Designing a minibinder against Caenorhabditis elegans acyl-CoA-binding protein homolog 3

Target sequence: MSLQEKFDAAVEIIQKLPKTGPVATSNDQKLTFYSLFKQASIGDVNTDRPGIFSIIERKKWDSWKELEGVSQDEAKERYIKALNDMFDKIAEELDVAAWLEQIDPVIKTNLALIGK

Starting binder: GLSPEEQMIEEQFQKLKPILLKLFEEQLEKTLKIAEEKGDDELKEIVIEAFKELKKKNIEELREDVVEFEQDNAAFSSNQ

The predicted pose of the binder on its target:
């Protein structure tokens, strides 16, 4: 399975996770996945830094800027690793696959594709 | 009552709002000092009114940005 296919599967898992609950992303995790997605799909930042009053957009842009110089393929690999690390951290407390299958069975399928 | 998602949004908004207001106060003070140094009372009133409207607009935008940020596990990973 190609790196692109694994990355696409990982992105779909993140998009389909519940917004709340034991596997929902924290605000820091949201920035990590956002920035890696932008670096993986676009590459280096190609926009100006948002204005001082755009607090959230500045945080998002700054997180993306920190990845400047990281290749698109490396960003895909880091995205997949960040997702795997997140699930490994909670796996001992929860039957994650069974719980997520009840939420959306595509998540379980895509986890298998990325080696979970 | 508020849903858990709405509670998260409101909590985040209330944490960020004072930061935004502080930035506005600092910027307004700098701009007003320029008008005061020129002794231009008409300019001072224009600046005050412009910042009032800008602050109102940006508080509304902050709420919208928080909603958008909290609604996606990767802060707009879908086609952004």
């Amino acid at each position: 399975m190609s790196l692109q296919e694994k990355f696409d599967a990982a992105v779909e898992i993140i998009q389909k996770l519940p917004k709340t609950g034991p596997v929902a992303t924290s605000n820091d995790q949201k920035l990590t996945f956002y920035s890696l997605f932008k670096q993986a799909s676009i590459g280096d930042v190609n926009t100006d830094r948002p204005g001082i009053f755009s607090i959230i957009e500045r945080k998002k842009w700054d997180s993306w800027k920190e990845l400047e110089g990281v290749s698109q393929d490396e960003a895909k690999e880091r995205y997949i690793k960040a997702l795997n690390d997140m699930f490994d951290k909670i796996a001992e407390e929860l039957d994650v696959a069974a719980w997520l299958e009840q939420i959306d069975p595509v998540i379980k399928t895509n986890l298998a594709l990325i080696g979970k | 009552g508020l849903s858990p998602e709405e509670q998260m949004i409101e909590e985040q908004f209330q944490k960020l709002k004072p930061i935004l207001l502080k930035l506005f106060e600092e910027q307004l003070e700098k701009t007003l000092k320029i008008a005061e140094e020129k002794g231009d009372d008409e300019l001072k009133e224009i600046v005050i009114e412009a910042f009032k409207e800008l602050k109102k607009k940006n508080i509304e935008e902050l709420r919208e940005d928080v909603v958008e940020f909290e609604q996606d596990n990767a802060a707009f990973s879908s086609n952004q």

All structures and outcomes here were computed, and none was tested at the bench.

Trial 1. E70I/A74G changed binder E70, in helix 2, which grazed target K19, N27 and K30, and A74, in the following loop, which lay against target F33. The variant ranked far worse than the start, which remained the working design. No reliable pose emerged, so contacts could not explain the drop.

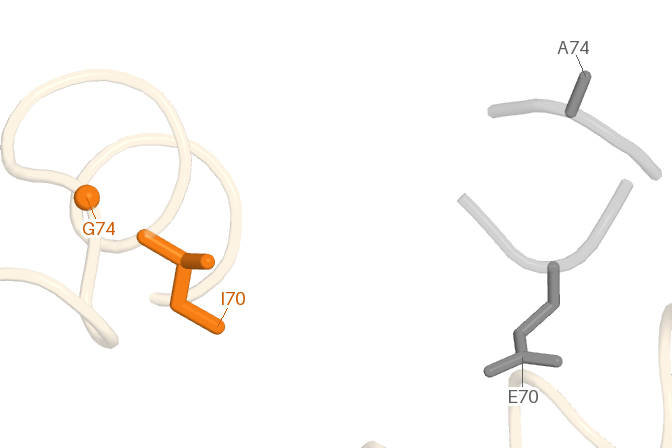
A74G and E70I, with the old binder laid onto the new pose; close-ups show old side chains in gray, new ones in orange and any target residues in blue. Here and below, any dashes link polar atoms that lie close in one sampled model; the text goes by what most predictions agree on, which may be fewer bonds.

Trial 2. E5H/N58W/A75F replaced binder residues that touched target K19, brushed F53 and rested on Y34, respectively. Predicted binding was essentially unchanged, and the mutations were not kept. H5 met target T20, W58 settled against F53, and F75 reached the aromatic group of F33, Y34, F37 and Y79. There was evidently room for larger rings, but the added contact brought no net gain.

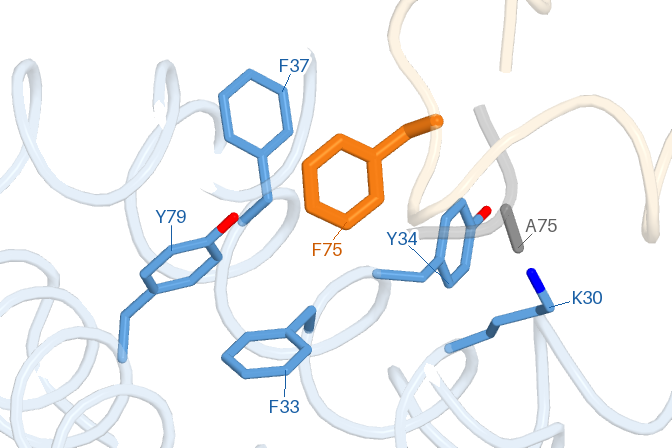
A75F with target K30, F33, Y34, F37 and Y79.

Trial 3. In F24M/D41E/N58E/A75S, binder F24 had leaned on target F53, N58 had skimmed the same ring, and A75 had touched Y34, while D41 had no steady partner. The set was predicted to impair binding severely and was dropped. The binder could not be placed with confidence. Removing a ring and adding a charge beside the hydrophobic F53 may have been costly, though neither change was tested alone.

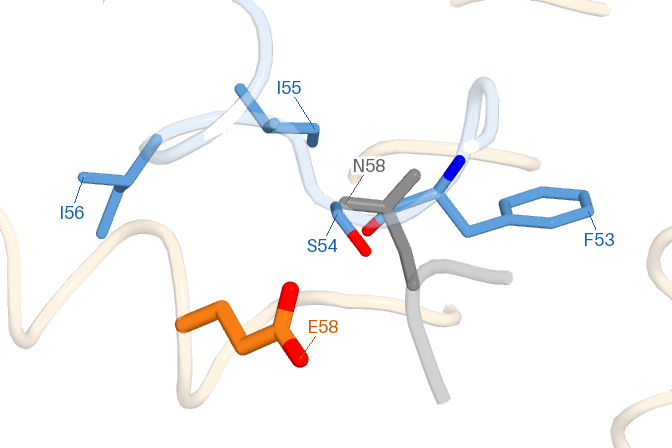
N58E with target F53, S54, I55 and I56, the old binder overlaid on the new pose.

Trial 4. F24L/N73P/A75G altered the binder's contacts with target F53 and Y34, along with N73, which hydrogen-bonded to target T25 and the backbones of I14 and L17. It ranked far worse, leaving the working design unchanged. With no dependable pose, the effect of losing the ring at 24 could not be separated from that of reshaping the loop.

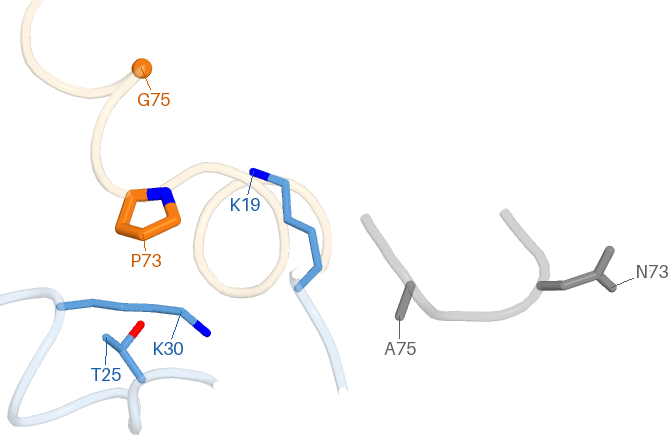
N73P and A75G with target K19, T25 and K30, the old binder overlaid on the new pose.

Trial 5. I19M/F69T changed binder I19, which touched target I55, and F69, which sat among target N27, K30, L31 and I56. The pair was expected to reduce affinity sharply and was discarded. The modelled complex was too uncertain to read. A small, polar threonine probably could not fill the space of the phenyl ring, although I19M may have contributed.

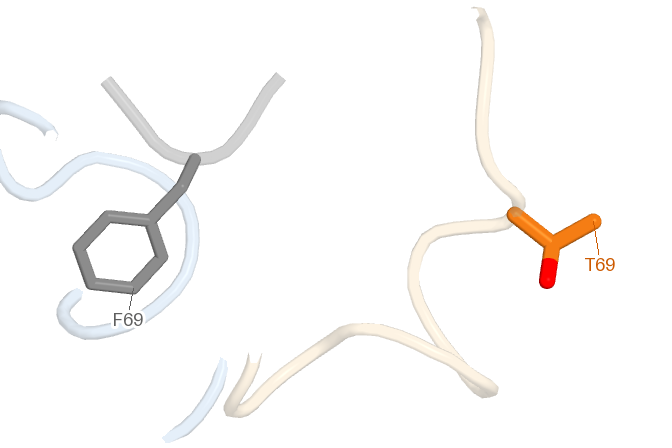
F69T, with the old binder overlaid on the new pose.

Trial 6. F24M/N58E/E70L/A75S changed two binder residues beside target F53, the glutamate near K19, N27 and K30, and the alanine on Y34. This variant ranked far worse and was set aside. It gave no trustworthy pose. Since it shared F24M/N58E/A75S with trial 3, the cause plausibly lay among those mutations.

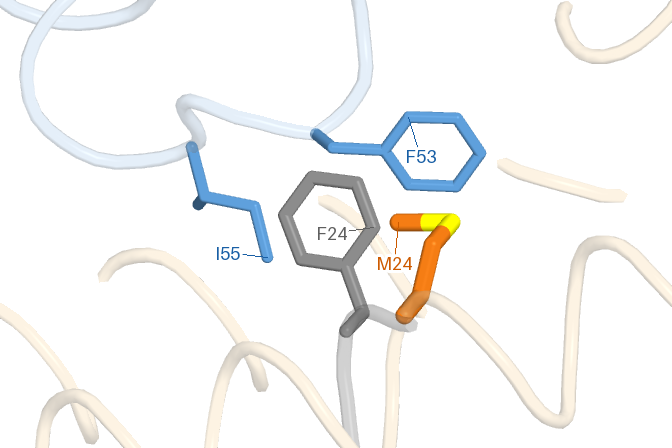
F24M with target F53 and I55, the old binder overlaid on the new pose.

Trial 7. M8E/D65V replaced binder M8, which rested on target T20, and D65, which touched I56 close to the like-charged E57. The pair was predicted to impair binding greatly and was not kept. No clear arrangement of the chains emerged. Any relief of charge repulsion was apparently outweighed, perhaps by losing the methionine contact or by placing valine, a poor helix former, in helix 2.

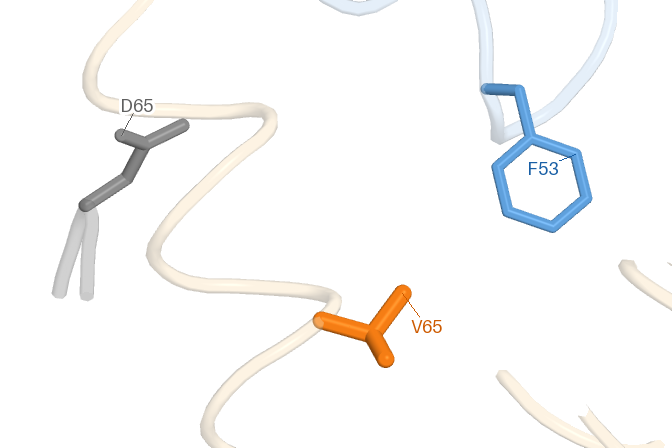
D65V with target F53, the old binder overlaid on the new pose.

Trial 8. E5N/D65W/N73F/A74I changed the binder's contacts with target K19, I56 and F33, as well as the asparagine bonded to I14, L17 and T25. It ranked far worse, and the start stayed in place. The pose was unreliable. Three bulkier side chains may have crowded the interface, but no single mutation could be blamed.

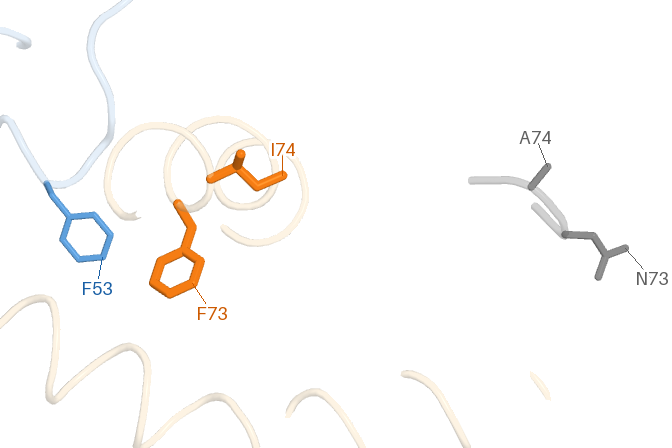
N73F and A74I with target F53, the old binder overlaid on the new pose.

Trial 9. Before Q27R/A74I, binder Q27 lay against target F53 and A74 against F33. The variant ranked about level with the working design and was not adopted. R27 still met F53, while I74 touched target K30 and Y34. Binder N73 gained a hydrogen bond to the backbone of target Q15 but lost its own backbone bond to T25. Isoleucine thus seemed tolerable at 74 and was unlikely to explain trial 8 alone.

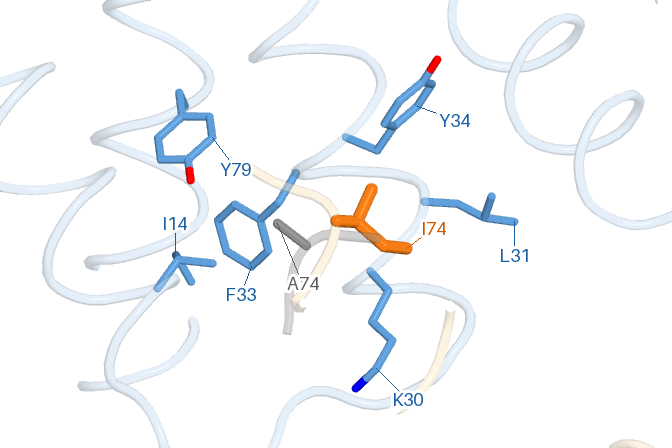
A74I with target I14, K30, L31, F33, Y34 and Y79.

Trial 10. Q12Y/A75G changed binder Q12, in helix 1, which only just reached target N27, and A75, which rested on Y34. The pair was predicted to improve binding and became the working design. Y12 now lay against N27, while G75 made only slight contact with Y34. Binder L16 gained contact with target I55, the E70 backbone bonded to K30, and binder D65 and E68 no longer sat close to target E57. The tyrosine ring may have filled a gap that glutamine left open, though a more flexible loop could also have helped.

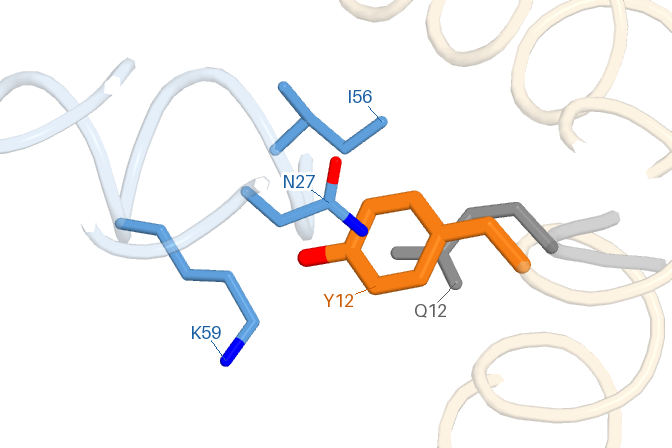
Q12Y with target N27, I56 and K59.

Trial 11. E70I/A74G was applied to the new working design, in which binder E70 hydrogen-bonded to target N27 and, through its backbone, to K30. A74 lightly brushed target I14, K30, F33, Y34 and Y79. As in trial 1, the pair ranked far worse and was dropped. Again there was no credible pose to explain why, and the repeat counted against the combination without separating its parts.

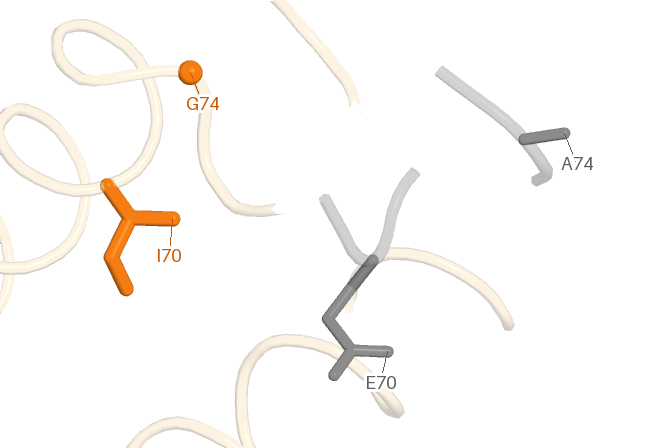
A74G and E70I, with the old binder overlaid on the new pose.

Trial 12. E61K/N73P/A74G/F76M changed binder E61, which had no steady partner, and three loop residues. N73 bonded to the backbones of target I14 and L17, A74 made only glancing contacts, and F76 lay on target V11, Q15 and F37. The set was expected to enhance affinity and was carried forward. K61 formed a salt bridge with target E57. P73 nestled against I14 and L17 with a backbone bond to T25, G74 made a backbone-to-backbone hydrogen bond with Y34, and M76 retained Q15 and F37. The charge reversal plausibly suited E57, while rigid proline beside flexible glycine may have shaped a well-fitting turn. Both N73P and A74G had appeared in much poorer variants, so their effects probably depended on the surrounding sequence.

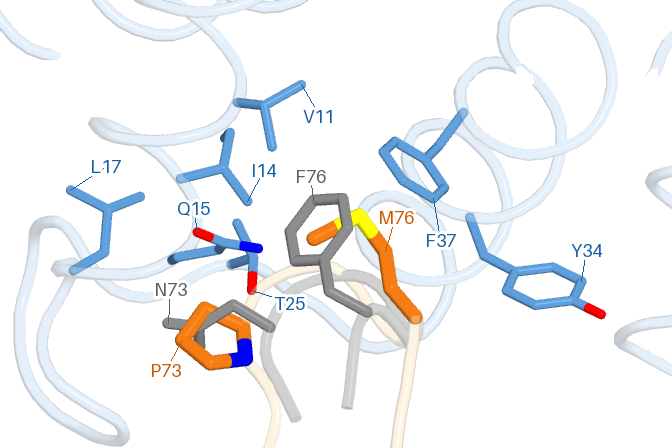
N73P and F76M with target V11, I14, Q15, L17, T25, Y34 and F37.

Trial 13. P4L/N58V/E70Y replaced binder P4 on target T20, N58 on F53, and E70, which now had a salt bridge to K30 as well as its hydrogen bond to N27. The variant ranked worse and was not retained. L4 and V58 kept the same partners, and Y70 bonded to N27 and lay along K30 without the salt bridge. Binder L23 shifted from target F53 to I52, and P73 lost I14. These shifts may have mattered, so the lost charge pair could not be singled out.

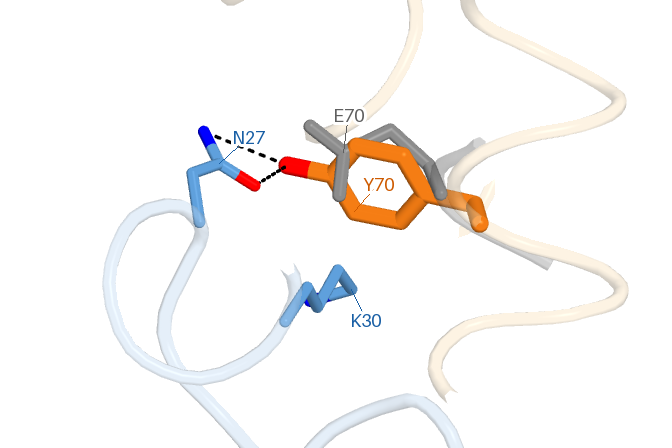
E70Y with target N27 and K30.

Trial 14. In E5D/L16T/G75W/M76W, binder E5 had skimmed target K19 and T20, L16 had covered I55 and I56, the G75 backbone had bonded to K60, and M76 had touched Q15 and F37. The set was predicted to impair binding and was dropped. D5 bonded to T20, W75 spread over target I14, T25, K30 and Y34, and W76 kept the methionine's partners. However, T16 lost I56, and binder P4 and M8 left T20. A poorer fit along helix 1 may have outweighed the new loop contacts.

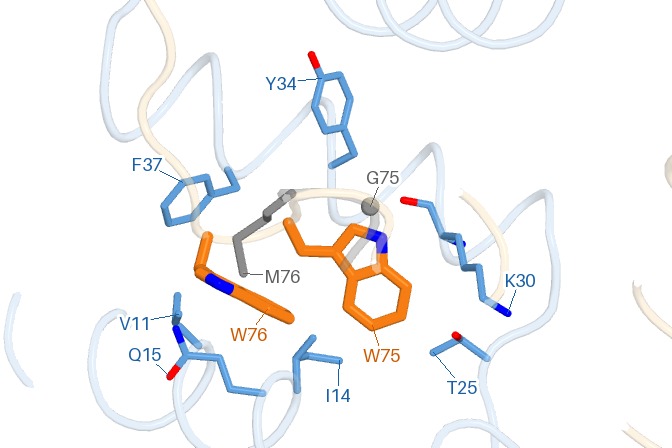
G75W and M76W with target V11, I14, Q15, T25, K30, Y34 and F37, the old binder overlaid on the new pose.

Trial 15. L23N/N58Y/E70I changed binder L23 and N58, both against target F53, and E70, the partner of target N27 and K30. It ranked slightly better and became the working design. N23 touched I52 and F53 and hydrogen-bonded to the I52 backbone, while Y58 set a ring against F53. I70 gave up the glutamate's side-chain bonds but held K30 through its backbone. Gains around F53 may have narrowly offset that loss, and the salt bridge at 70 appeared dispensable.

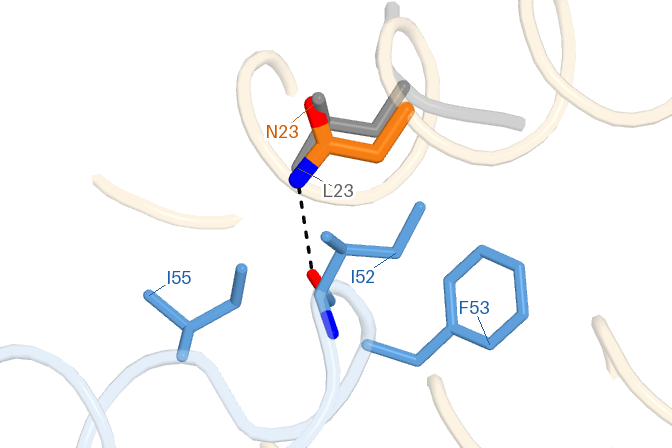
L23N with target I52, F53 and I55.

Trial 16. F24W/P73L/G75Q replaced binder F24 on target F53, P73 against I14, L17 and T25, and G75, whose backbone bonded to K60. The mutations were expected to reduce affinity and were not kept. W24 scarcely reached F53 and L73 had no steady partner, although Q75 bonded to the K30 backbone and touched Y34. The salt bridge from binder K61 to target E57 and the bond from I70 to K30 also disappeared. Tryptophan may have fitted poorly, and replacing proline and glycine probably rearranged the loop.

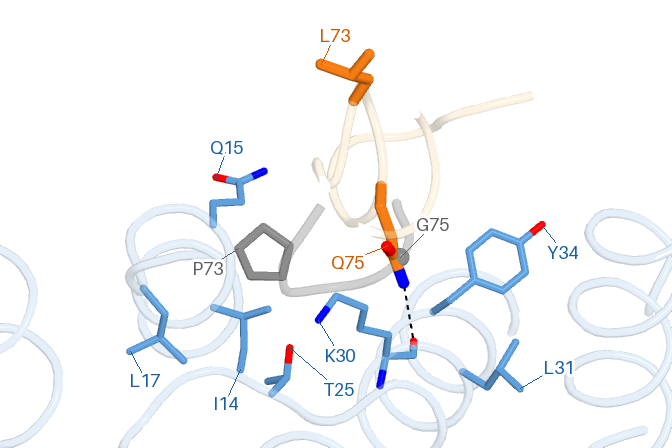
G75Q and P73L with target I14, Q15, L17, T25, K30, L31 and Y34.

The best design overall came from trial 15. It carried Q12Y/L23N/N58Y/E61K/E70I/N73P/A74G/A75G/F76M, ranked far better than the start, and had a confidently predicted interface.

Final binder: GLSPEEQMIEEYFQKLKPILLKNFEEQLEKTLKIAEEKGDDELKEIVIEAFKELKKKYIEKLREDVVEFIQDPGGMSSNQ

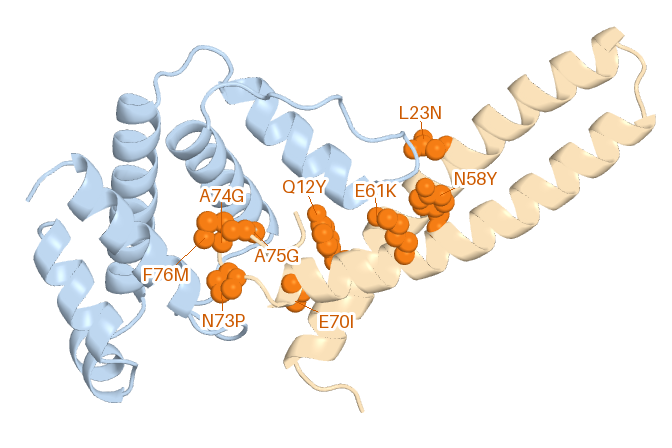
The final complex, with the target in pale blue, the binder in pale orange and side chains that differ from the start as orange spheres.

The predictions favored a largely hydrophobic cover over target F53, I55 and I56, built from binder L16, L20, F24, Y58, L62 and V66, with N23 adding a hydrogen bond to the I52 backbone. They also favored aromatic rings at binder positions 12 and 69, spanning target N27 and I56, a positive charge at 61 facing target E57, and methionine at 8 against T20. In the binder's loop, the preferred arrangement was proline at 73 against target I14 and L17, glycines at 74 and 75 making backbone bonds to Y34 and K60, and methionine at 76 on Q15 and F37.

The predictions disfavored variants that replaced binder F24, shrank L16 or F69 to threonine, put glutamate at 8 or 58, or placed leucine or phenylalanine at 73. Large rings at 75 added contacts without a better ranking. Because every trial combined mutations, these preferences are best read as belonging to combinations: E70I/A74G ranked far worse twice, yet both mutations ended up in the best design.